# Side-chain swaps in a minibinder against Ascaris suum myoglobin

The target was myoglobin from Ascaris suum.

Target sequence: MATACVKSLESVQCGTCEKTIANGTEFYALLFDKHPDLRHYFKGNENLTGADVKKSDHFKKQGQRLLLACHVLAHLENDPASFKAYAREIVDPHLRMSVHLEPKLWSEFWPIWLDYLSTKESVDDATKNAWLALGKKFSDECLDHLKNLGQPH

Starting binder sequence: MSEEEKEEEEYFKELRKQLLRLARRLKKQVKTNPEKAEKYQEKYDTIIQYMKNADLPFTEKDL

All structures and binding outcomes described here were predicted by computation, and none was measured.

## 1. A54M

Binder A54, on helix 2, only grazed target T16 and L68. With methionine there, the design ranked far better and became the incumbent. M54 lay against target C14, G15, Q64 and L68, although binder L15 lost contact with target R65. The long, flexible nonpolar side chain probably filled space that alanine had left empty.

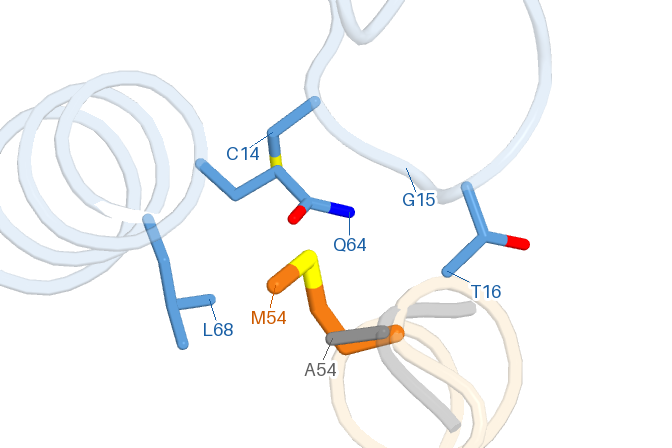
A54M beside target C14, G15, T16, Q64 and L68, with the old side chain gray, the new one orange and target residues blue. The close-ups each come from a single predicted structure, whose polar contacts are dashed; the text goes by what most predictions agree on, which may be fewer bonds.

## 2. E8W and D55H

Binder E8, on helix 1, rested against target K61, and the binder's loop residue D55 hydrogen-bonded to target T16. The modelled interface deteriorated sharply, and both swaps were dropped. W8 touched target D57 and K61, while H55 kept the bond to T16. Replacing an acid with a bulky ring beside a lysine may have been costly, but neither swap was tested alone.

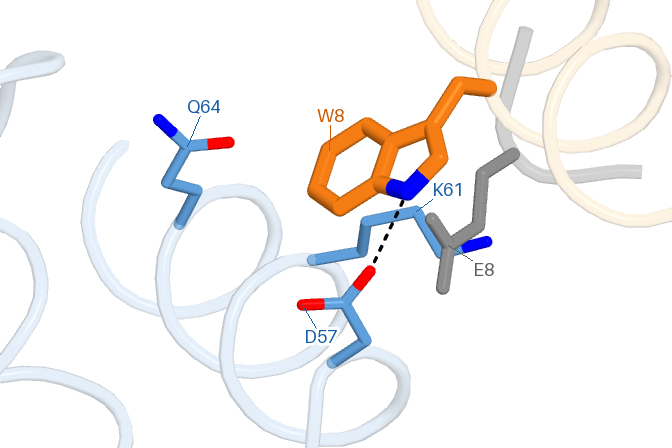
E8W near target D57, K61 and Q64, with the old binder superimposed on the new pose.

## 3. I47N

Binder I47, on helix 2, sat against target V72. The asparagine variant ranked worse than the incumbent. N47 made no consistent target contact, presumably because a polar amide was a poor partner for valine.

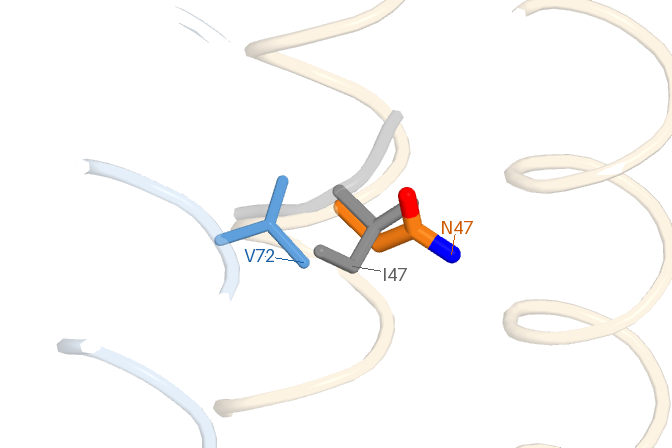
I47N beside target V72.

## 4. L26M

Binder L26, on helix 1, brushed target D79 and S82. Methionine was predicted to be harmless but was not adopted. M26 made only light contact with those residues and target L76, while binder Y40 met target D79. The position seemed too peripheral for this exchange to matter.

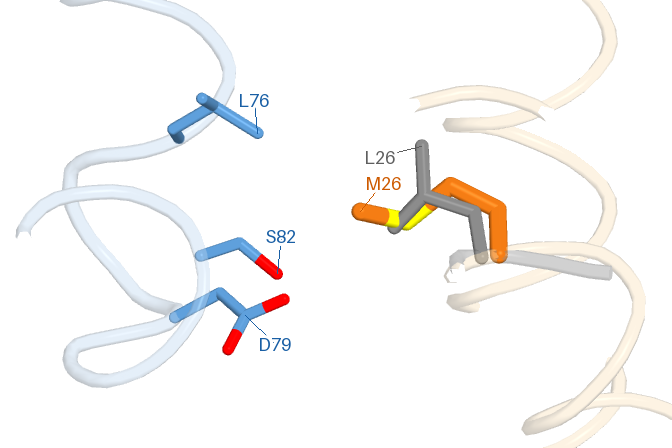
L26M near target L76, D79 and S82.

## 5. N53Y

Binder N53, on helix 2, lay at the fringe of target C14, G15 and T16. Tyrosine left the ranking about the same, and the incumbent stayed. Y53 made equally faint contacts, so the ring apparently found no extra surface to cover.

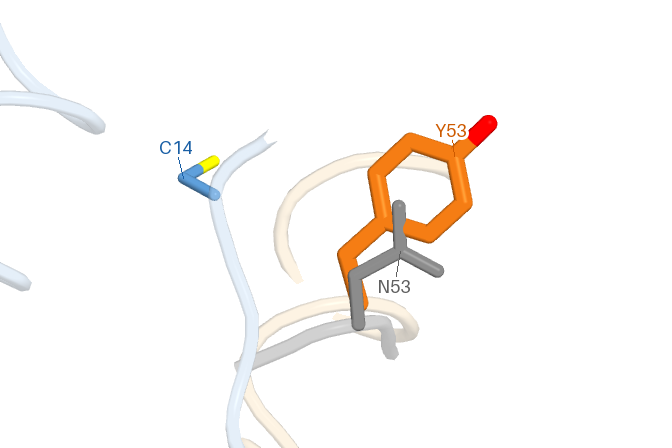
N53Y beside target C14.

## 6. R25Q and Y50N

Binder R25, on helix 1, touched target S82. Binder Y50, on helix 2, nestled among target C14, L68, H71 and H75, hydrogen-bonding to the histidines. The variant ranked far worse and was discarded. Q25 formed a hydrogen bond to S82, but N50 reached only L68, and binder M54 lost target C14. Loss of the tyrosine's ring and bonds was the likelier cause, though it was not isolated.

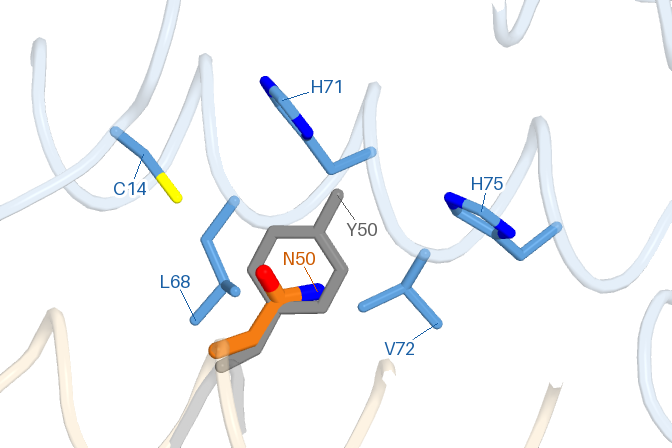
Y50N among target C14, L68, H71, V72 and H75.

## 7. K43A

Binder K43, on helix 2, hydrogen-bonded to target N78. Truncation to alanine was predicted to be harmful, and the incumbent stood. A43 had no lasting target contact, which suggested that this position needed more reach or polarity than a methyl group offered.

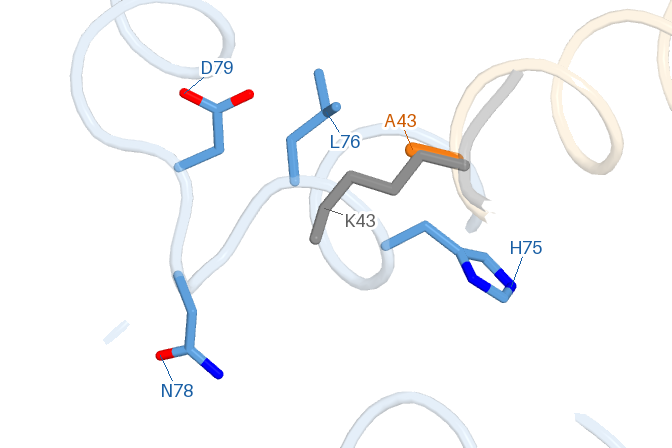
K43A near target H75, L76, N78 and D79.

## 8. R21K and M54K

Binder R21, on helix 1, formed a salt bridge with target E89, while binder M54 covered target C14, G15, Q64 and L68. The double swap ranked far worse and was rejected. The complex could not be modelled reliably, so no new contacts could be assigned. Burying a charge in methionine's place was a plausible cause, but R21K may have contributed.

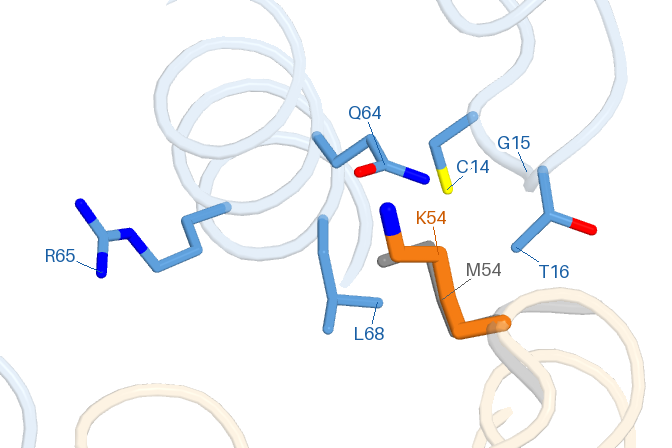
M54K superimposed on the earlier design's pose, with target C14, G15, T16, Q64, R65 and L68.

## 9. K43N

Binder K43, the hydrogen-bond partner of target N78, was this time replaced by asparagine. The modelled interface held steady, and lysine was retained. N43 kept that bond, while binder K39 and Y40 gained contacts with target N78 and D79, respectively. Set against alanine, this suggested that a polar group sufficed without a positive charge.

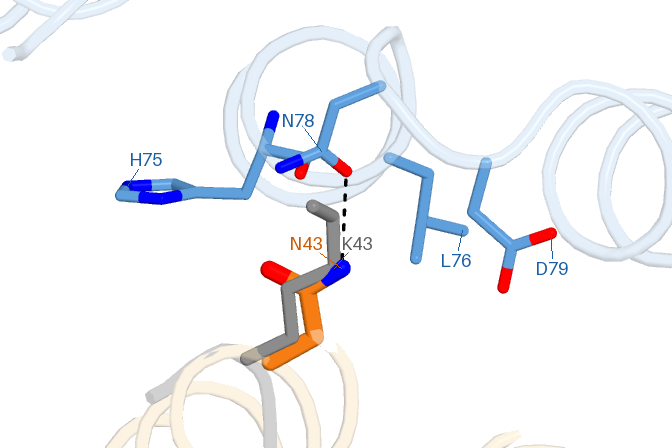
K43N near target H75, L76, N78 and D79.

## 10. E8D and R25L

On helix 1, binder E8 leaned on target K61 and binder R25 on target S82. The modelled interface improved, and both swaps entered the incumbent. D8 contacted target H58 and K61 and hydrogen-bonded to H58 and Q62, whereas L25 only skimmed target S82 and A85. Binder L22 also gained contact with target Y86, and binder Y40 bonded to target D79. The shorter acid may have fitted its polar surroundings better, but the swaps were not separated.

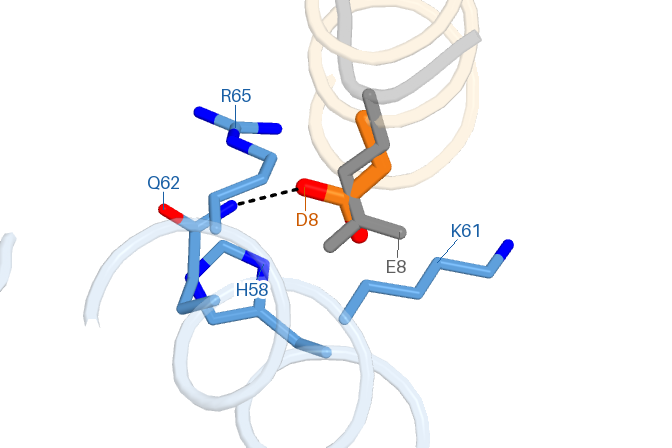
E8D among target H58, K61, Q62 and R65.

## 11. L25N and N53S

Binder L25 lightly touched target S82 and A85, as binder N53 did target C14, G15 and T16. The variant ranked about level with the incumbent and was not kept. Both new side chains remained marginal, and the previous trial's gains at binder L22 and Y40 were partly undone. This hinted that E8D had mattered more than R25L.

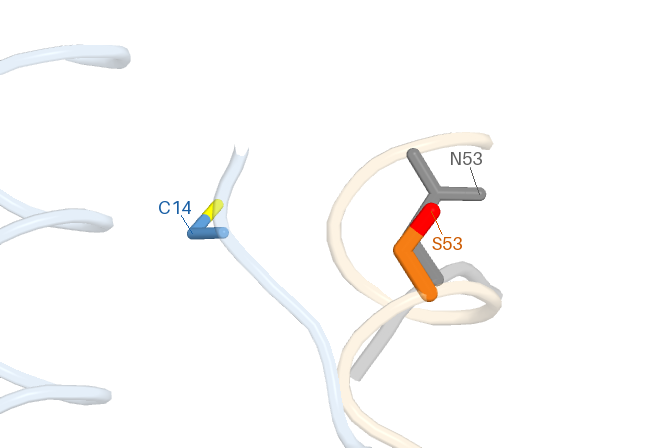
N53S beside target C14.

## 12. Y11W

Binder Y11, on helix 1, lay against target R65 and M97. Tryptophan was predicted to be helpful and was carried forward. W11 kept those partners and added target P93, H94 and V99. Binder E10 also met target M97, while binder L19 lost target L68. The larger ring probably covered this partly nonpolar patch more fully.

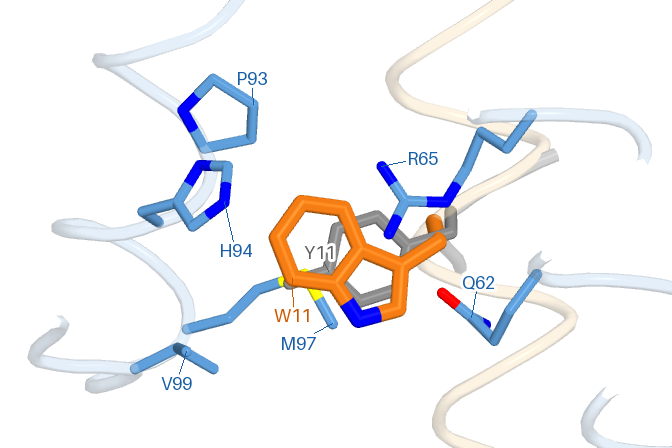
Y11W among target Q62, R65, P93, H94, M97 and V99.

## 13. F12Q

Binder F12, on helix 1, contacted target K61 and Q64. The ranking hardly moved with glutamine, so the incumbent remained. Q12 merely grazed target R65, and binder D8 traded its bond to target Q62 for a salt bridge with R65. That bridge may have offset the lost aromatic contact.

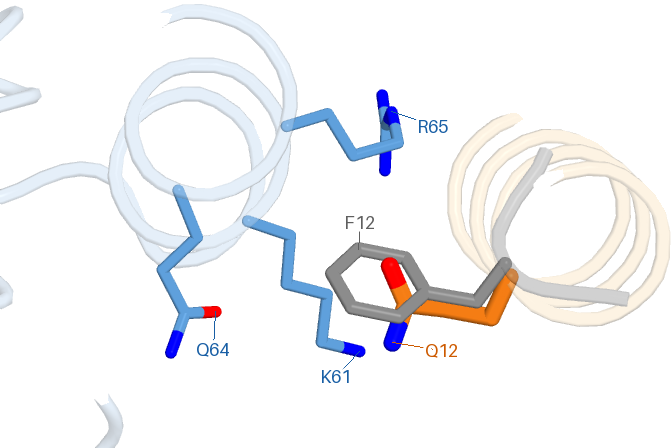
F12Q near target K61, Q64 and R65.

## 14. E10P and Y50L

Binder E10, on helix 1, touched target M97, and binder Y50 engaged target C14, L68, H71 and H75. Together the swaps ranked worse and were dropped. L50 still reached L68 and H71 but made no hydrogen bonds. P10 had no stable contact, and binder E4 and D8 lost their bonds to target N45 and H58, respectively. Both a proline-distorted helix and the missing tyrosine could have contributed.

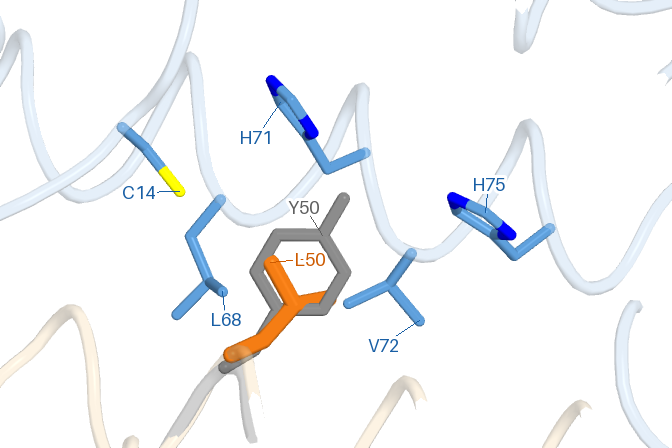
Y50L among target C14, L68, H71, V72 and H75.

## 15. D55T

The binder's loop residue D55 hydrogen-bonded to target T16. Threonine was predicted to be harmless, though it did not displace the incumbent. T55 kept only slight contact with T16, and binder D8 again exchanged target Q62 for R65. The loop's hydrogen bond appeared dispensable.

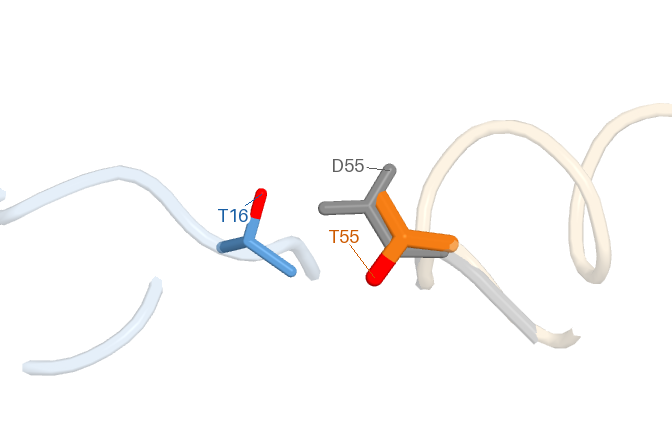
D55T beside target T16.

## 16. N53T

Binder N53 made glancing contact with target G15 and T16. With threonine the modelled interface neither improved nor deteriorated appreciably, and the incumbent stayed. T53 brushed the same residues and target C14. Like tyrosine and serine, it probably sat too near the rim to contribute.

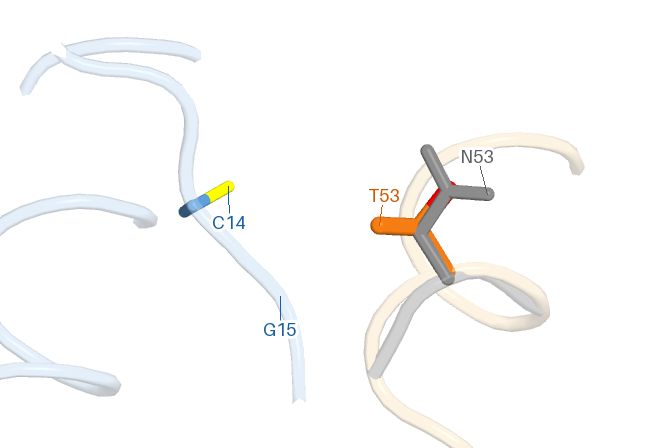
N53T near target C14 and G15.

## 17. K13R and T46I

Binder K13, on helix 1, had no regular target partner, while binder T46, on helix 2, rested on target H75. The pair ranked about the same as the incumbent and was not adopted. R13 stayed unengaged and I46 kept the H75 contact, which likely explained the tolerance. Binder K43 lost its bond to target N78, so that bond alone may not account for the cost of K43A.

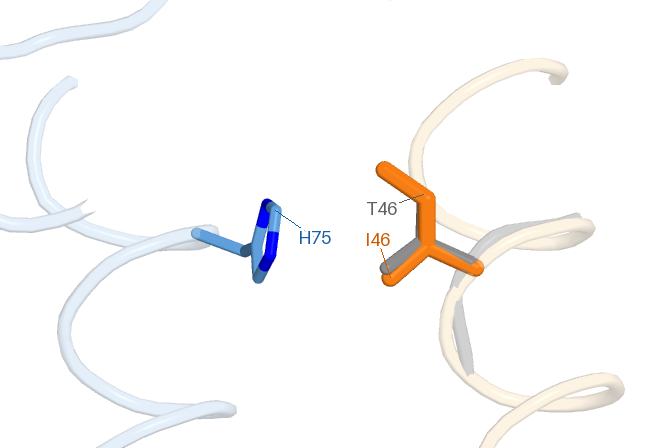
T46I beside target H75.

## Final design and target preferences

The best design came from trial 12 and carried E8D, Y11W, R25L and A54M. It ranked far better than the start, and its interface was predicted with confidence.

Final binder sequence: MSEEEKEDEEWFKELRKQLLRLARLLKKQVKTNPEKAEKYQEKYDTIIQYMKNMDLPFTEKDL

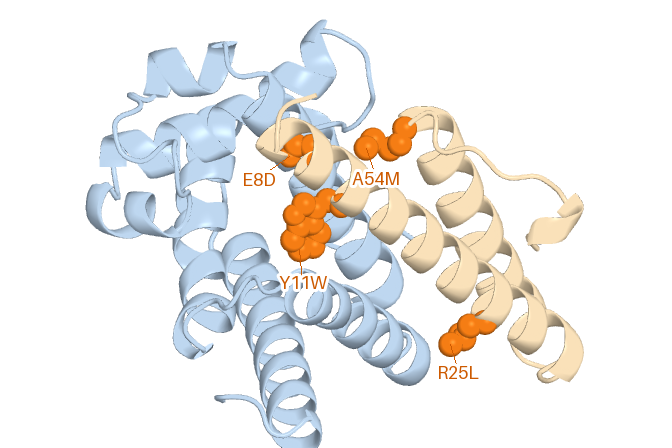
The final complex, with the target pale blue, the binder pale orange and side chains that differ from the start as orange spheres.

The predictions favored large, mostly nonpolar side chains at binder positions 54 and 11: methionine against target G15, Q64 and L68, and tryptophan against target R65, P93, H94, M97 and V99. They also favored a hydrophobic residue at 47, facing target V72, and a polar one with sufficient reach at 43, near target N78. Paired swaps gave less direct support for tyrosine at 50, bonded to target H71 and H75, and aspartate at 8, near target H58 and K61.

The predictions argued against asparagine at 47 and alanine at 43. Lysine at 54, tryptophan at 8, proline at 10 and smaller residues at 50 also looked best avoided, although each was tried only alongside another swap. Binder positions 12, 13, 25, 26, 46, 53 and 55 each tolerated at least one replacement and appeared to offer the most freedom.